Side-chain changes in a minibinder against an MxaD family protein

The starting design is a helical, 92-residue minibinder that lays its fourth helix across an MxaD family protein from Actinomycetes.

Target: MRVTETCVIRTTPDAVWKVGGDTANVADWIPALEKSHQHGDLRYATFANGGGEATERIVHHDDPQRSYTYEYVSGPLPLSFYSSTFTVNDHPEGAEVVWSAEFASTSPESEPELAEAITDIYRSALVELANRTQ

Starting binder: SRAFQRVEEAAVERIRRTLEEETVESARRFLRALIRKLRTRRAVRELFGPERIRELHGFLWLAFLIMTHAAVQRDLRDGNAAFLERQRRAAQ

This is the structural model for those sequences.
């Protein structure tokens, strides 16, 4: 399955990327996360409410293009794979964030709920990113 | 903020109890009914707003997915035929 969320933030792309592109500190603006840290290309993100820790791999991080891609390595979710790209583009009104994930569940009946969760997590995080950068 | 946290905590606890005493499908049904109630009640929309309600929806589905996945993994590890039979019956 694929989920894509887009928003326009009324500030510079560099200002948005300074926060959104800081991969180690995503818990600062993603409400679903309690903590995050990174060592090398491995990011560790702890879900709120005792949800446990996910390990992710940053597979591509391009500051000039303001884009990074990351993959789910292990954690508490029923994911067989998850690859997500976070990009900040130029826009006439400021910056355009595009956040797109491809994923599959270890349990096919859970894919609709995964899609709903990812959609809502991305949307609420983008609101917070806008609040922090505008 | 305190009201938001209380709703979240109560829903998470109800999901946990339902998974222990009933089925994954029962827990899913409870969560869908709760989300519909939160979306349709004017007092809730006025208290939290659409952004906080969306955040709550994401949190609850995430918690549901984590707890159901953990329960399935635990029961597969322990060879719990009774758990698997309950899930099979609920799916029918």
């Amino acid at each position: 399955m694929r989920v894509t969320e887009t928003c326009v933030i009324r500030t510079t792309p560099d200002a948005v990327w300074k926060v959104g592109g800081d991969t180690a500190n995503v818990a600062d603006w993603i409400p679903a996360l309690e903590k995050s840290h990174q060592h090398g290309d491995l990011r560790y993100a702890t879900f709120a409410n005792g949800g446990g820790e996910a390990t992710e791999r940053i597979v591509h991080h391009d500051d000039p293009q303001r884009s990074y891609t990351y993959e789910y390595v292990s954690g508490p979710l029923p994911l067989s794979f998850y690859s997500s790209t976070f990009t900040v583009n130029d826009h006439p009104e400021g910056a355009e964030v595009v956040w797109s994930a491809e994923f599959a569940s270890t349990s096919p009946e859970s894919e609709p709920e995964l899609a709903e969760a990812i959609t809502d997590i991305y949307r609420s995080a983008l609101v917070e990113l806008a609040n922090r950068t505008q | 903020s305190r009201a938001f946290q209380r709703v979240e905590e109560a829903a998470v606890e109800r999901i946990r109890r339902t998974l222990e005493e009933e089925t994954v499908e029962s827990a899913r049904r409870f969560l869908r009914a709760l989300i519909r109630k939160l979306r349709t009640r004017r007092a809730v929309r006025e208290l939290f707003g659409p952004e906080r309600i969306r955040e709550l929806h994401g949190f609850l589905w995430l918690a549901f997915l984590i707890m159901t996945h953990a329960a399935v993994q635990r029961d597969l590890r322990d060879g719990n035929a009774a758990f698997l039979e309950r899930q099979r019956r609920a799916a029918q």

On that helix, binder Leu62, Leu65, Ile66 and His69 cover a largely nonpolar patch that includes target Phe47, Leu77, Pro78 and Ile121, while binder Glu51, Arg54 and Trp61 lie along a target helix. From the binder's second helix, Arg28 and Arg32 form salt bridges with target Glu113. All structures and outcomes here come from computation, not experiment.

The first mutant changes binder leucine 62 to phenylalanine, and predicted binding is down from the start. Both side chains touch target Phe47, Leu77 and Ile121, so the ring finds no new partner and may be too bulky for this site.

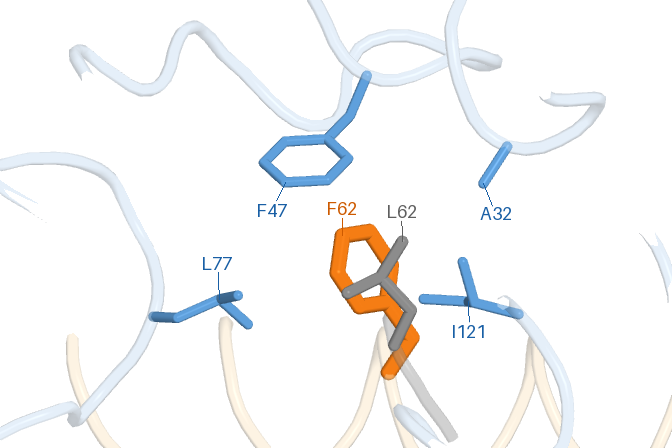
Leucine 62 to phenylalanine, with the old side chain gray, the new one orange, and target Ala32, Phe47, Leu77 and Ile121 blue. Here and below, any dashes link polar atoms that lie close in one sampled model; the text counts only contacts that most of the models share.

With leucine 62 to isoleucine instead, the binder is expected to bind about as well as before. Isoleucine keeps the same partners and adds target Ala117, suggesting that a nonpolar chain of leucine's size fits with either branching. Leucine stays.

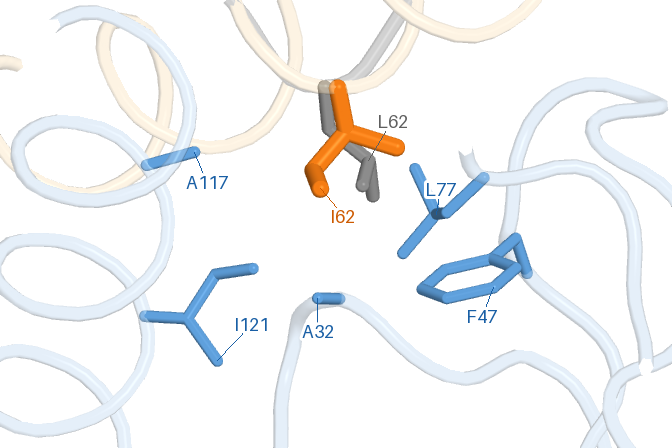
Leucine 62 to isoleucine, among target Ala32, Phe47, Leu77, Ala117 and Ile121.

Under phenylalanine 59 to glutamine, the modelled interaction is favoured. The ring only grazes target Asn49, whereas glutamine hydrogen-bonds to the backbone of target Pro31 and rests against Ala32. An amide probably suits this loop backbone better, and the mutant becomes the running best.

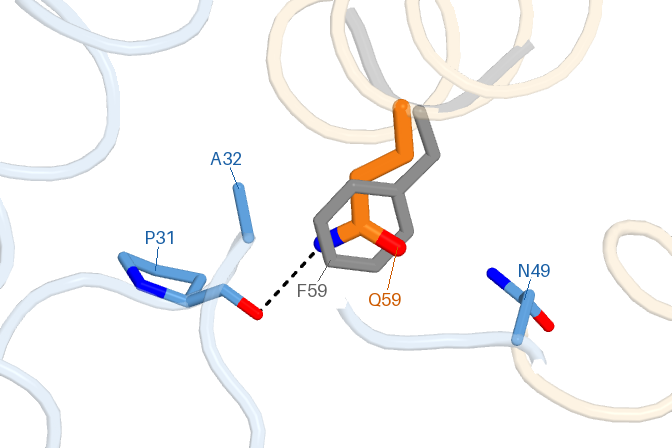
Phenylalanine 59 to glutamine, near target Pro31, Ala32 and Asn49.

Tryptophan 61 to tyrosine raises predicted binding and is carried forward. Tyrosine still lies against target Glu113 and Ala117, and packs against Glu116 where tryptophan made a hydrogen bond. The smaller ring may let the binder settle differently: its Arg28 gains target Glu109 and Ser110, and its Phe64 reaches target Glu113, although its Gln59 loses the contacts just gained.

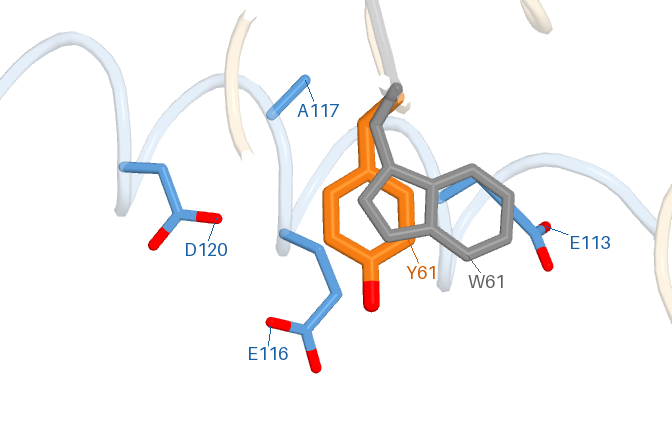
Tryptophan 61 to tyrosine, beside target Glu113, Glu116, Ala117 and Asp120.

With glutamate 51 to lysine and tyrosine 61 to glutamate together, the binder is expected to bind worse than the running best. Position 51 lets go of target Val127, and position 61 of target Glu113, Glu116 and Ala117. Those acidic neighbours could repel the new glutamate, but the two mutations' effects cannot be separated.

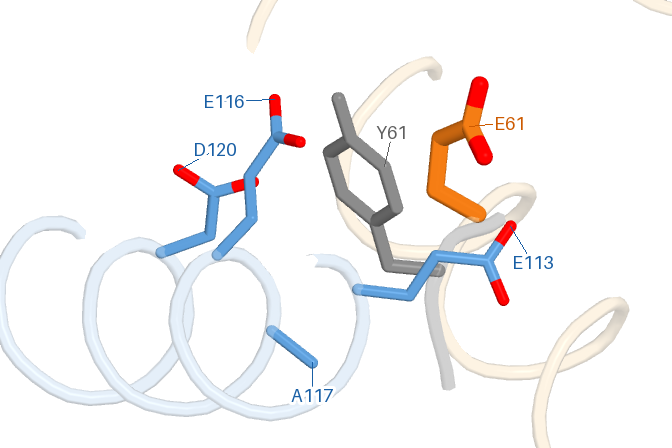
Tyrosine 61 to glutamate, with target Glu113, Glu116, Ala117 and Asp120.

Returning glutamine 59 to phenylalanine leaves the predicted interaction essentially unaffected. Glutamine now only brushes target Pro31 and Asn49, and the ring leans on Asn49. Glutamine's earlier advantage may have depended on the backbone hydrogen bond lost when binder Tyr61 arrived. The running best keeps Gln59.

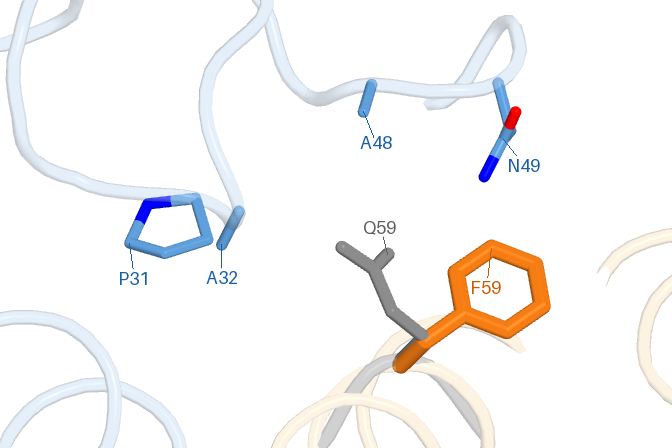
Glutamine 59 to phenylalanine, near target Pro31, Ala32, Ala48 and Asn49.

For tyrosine 61 to arginine, computed binding is flat against the running best. Arginine gives up target Glu113, keeps Glu116 and Ala117, and forms salt bridges with Glu116 and Asp120. Charge pairing seems to be an even trade for the ring's packing, and tyrosine stays.

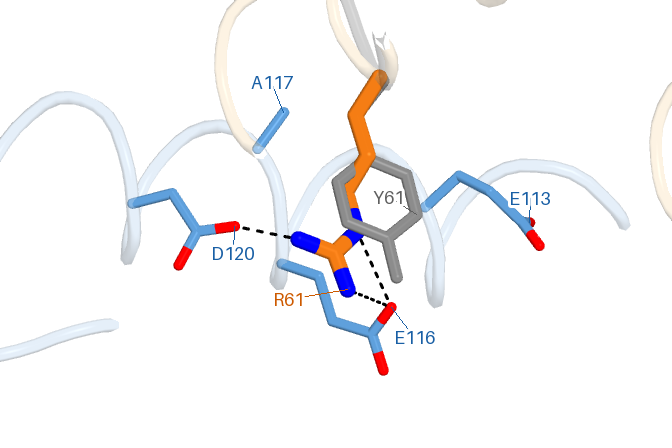
Tyrosine 61 to arginine, beside target Glu113, Glu116, Ala117 and Asp120.

With arginine 54 to phenylalanine and phenylalanine 64 to histidine, the binder is expected to bind far worse. Position 54 no longer puts a positive charge beside target Arg123, but exchanges target Asp120 for Ser124. Histidine hydrogen-bonds to target Glu113 where phenylalanine packed. Removing an arginine from beside an aspartate may be costly, though neither mutation is tested alone, and the contacts, with gains elsewhere, hardly explain so large a drop.

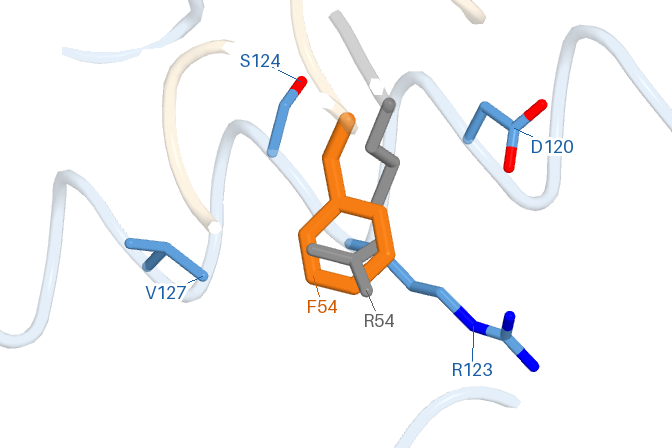
Arginine 54 to phenylalanine, with target Asp120, Arg123, Ser124 and Val127.

Under leucine 62 to valine and isoleucine 66 to phenylalanine, the modelled interaction is strongly disfavoured. Valine keeps target Phe47 and Leu77 and picks up Gly51, but falls short of Ile121. At position 66, the ring keeps target Gly51 and Pro76 but trades Leu77 for Gly52. Shrinking one side chain while enlarging its neighbour probably spoils their joint fit on the nonpolar patch.

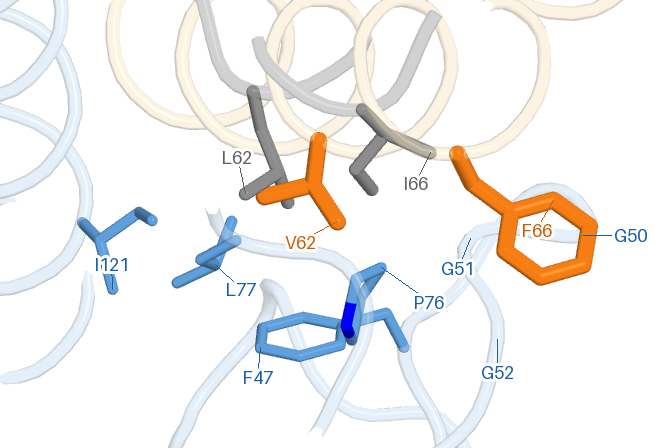
Leucine 62 to valine and isoleucine 66 to phenylalanine, among target Phe47, Gly51, Gly52, Pro76, Leu77 and Ile121.

Histidine 69 to glutamine brings predicted binding down. Histidine rests on target Leu77 and Pro78, while glutamine retains only Pro78. A flat ring likely covers this nonpolar loop better than a flexible amide does.

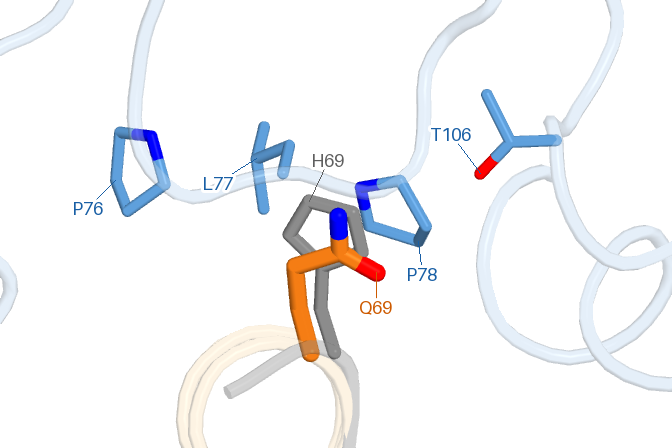
Histidine 69 to glutamine, near target Pro76, Leu77, Pro78 and Thr106.

With glutamate 8 to glutamine and phenylalanine 64 to leucine, the binder is expected to bind much the same, and neither is kept. Position 8 goes from hydrogen-bonding with target Asn49 to simply touching it, and leucine scarcely reaches target Glu113. Binder Arg32 loses its salt bridge, but gains elsewhere, including a hydrogen bond from binder His57 to target Asp120, may compensate.

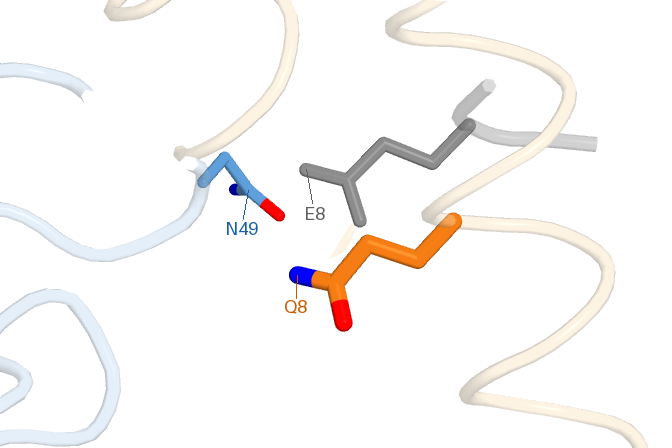
Glutamate 8 to glutamine, beside target Asn49.

Under arginine 32 to glycine, the predicted interaction is heavily disfavoured. The salt bridge to target Glu113 disappears, and binder Arg28 and Phe64 also lose contacts. Since the previous mutant loses that bridge at no evident cost, more is probably involved: glycine favours flexibility and may loosen the binder's second helix.

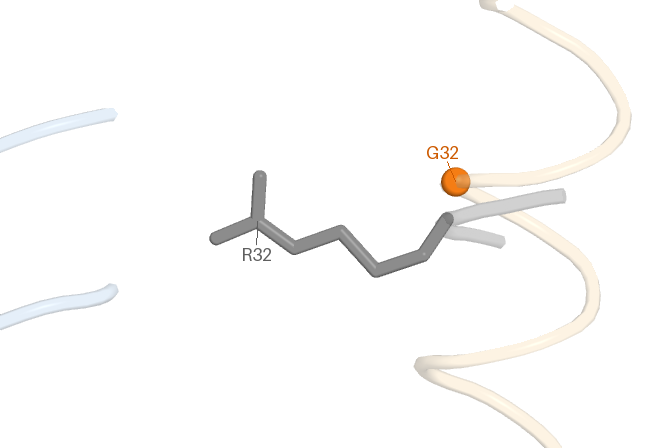
Arginine 32 to glycine, with the old binder overlaid on the new pose and no target residue near enough to draw.

Valine 7 to serine lowers computed binding. Neither residue makes lasting contact with the target, so contacts do not explain the result. A small polar side chain might disturb how the binder's first helix packs.

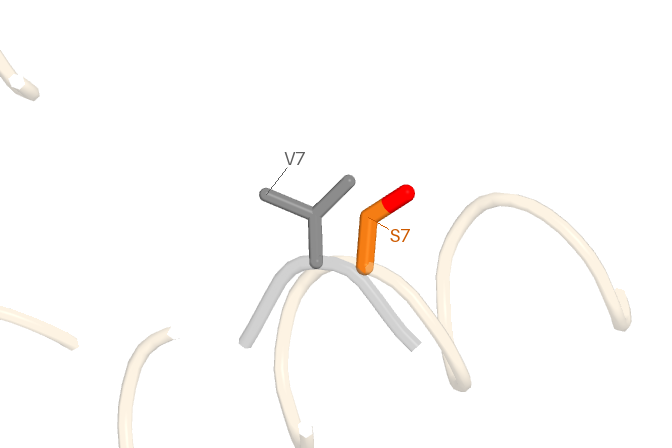
Valine 7 to serine, with no target residue near enough to draw.

With glutamate 8 to leucine and glutamate 51 to aspartate, the binder is expected to bind better, and both join the running best. Leucine gives up the hydrogen bond to target Asn49, and binder Gln5 and Gln59 bond to that residue instead. Aspartate touches target Val127 just as glutamate did. The rearrangement around target Asn49 may help, but neither mutation can be credited alone.

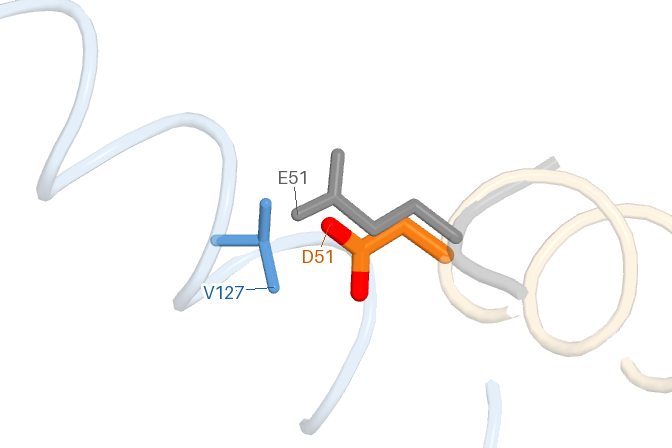
Glutamate 51 to aspartate, beside target Val127.

Alanine 81 to glycine leaves the modelled interaction about where it was, and alanine stays. Neither residue holds a contact with the target. Shifts elsewhere appear to cancel: binder Gln5 loses its hydrogen bond to target Asn49, for example, while binder His57 gains one to target Asp120.

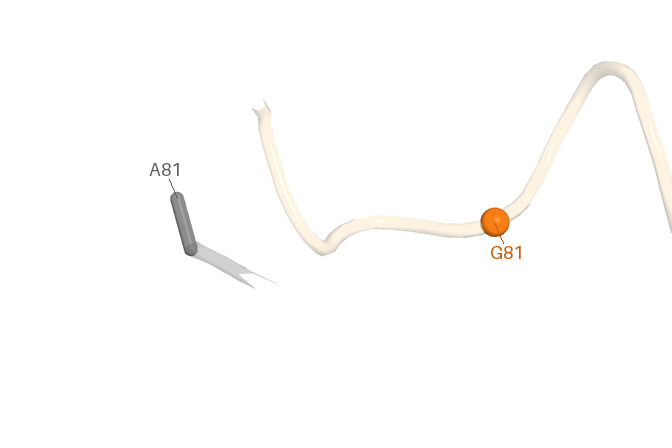
Alanine 81 to glycine, with the old binder overlaid on the new pose and no target residue near enough to draw.

Leucine 62 to arginine with leucine 65 to tyrosine sends predicted binding far below the running best. Binder Leu62 had covered target Phe47, Leu77 and Ile121, and binder Leu65 had covered target Pro78, Glu113 and Leu114. The mutant cannot be placed reliably, so its contacts are unknown. Forcing a charge and a larger ring onto a mostly nonpolar surface is a plausible cause.

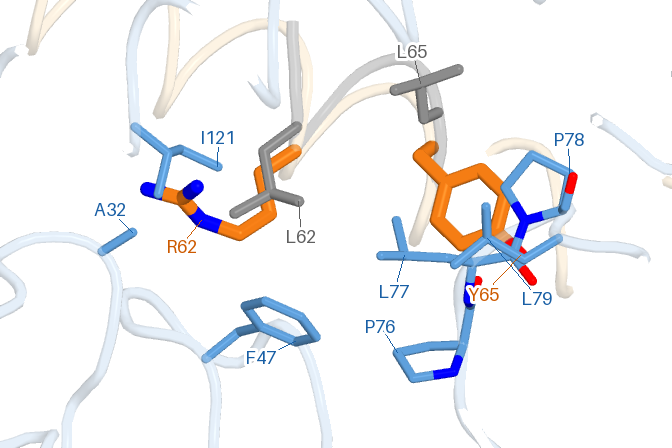
Leucine 62 to arginine and leucine 65 to tyrosine, overlaid on the earlier design's pose, with target Phe47, Leu77, Pro78 and Ile121 among the residues drawn.

The overall best design carries glutamate 8 to leucine, glutamate 51 to aspartate, phenylalanine 59 to glutamine and tryptophan 61 to tyrosine. It is predicted to bind far better than the start, and its interface is modelled with confidence.

Final binder: SRAFQRVLEAAVERIRRTLEEETVESARRFLRALIRKLRTRRAVRELFGPDRIRELHGQLYLAFLIMTHAAVQRDLRDGNAAFLERQRRAAQ

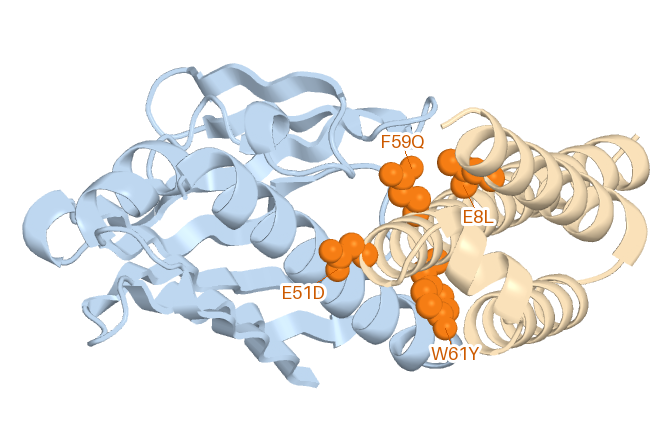
The final complex, with the target pale blue, the binder pale orange and side chains that differ from the start as orange spheres.

Against this target, the predictions favour medium-sized aliphatic side chains over the patch around its Phe47, Leu77, Pro78 and Ile121: leucine or isoleucine at binder position 62, alongside Leu65 and Ile66, with His69 at the edge. Facing the acidic stretch of the target helix, they favour tyrosine or arginine at binder position 61 and retaining Arg32, which joins binder Arg28 at target Glu113. Evidence is less direct for binder Arg54, for Leu8 paired with Asp51, and for glutamines that hydrogen-bond to target Asn49.

The predictions argue against phenylalanine at binder position 62, glutamine at 69, glycine at 32 and serine at 7, even though the last lies off the interface. From paired mutations only, they also discourage a charged or shorter side chain at 62, aromatic rings at 65 or 66, and an acid at 61.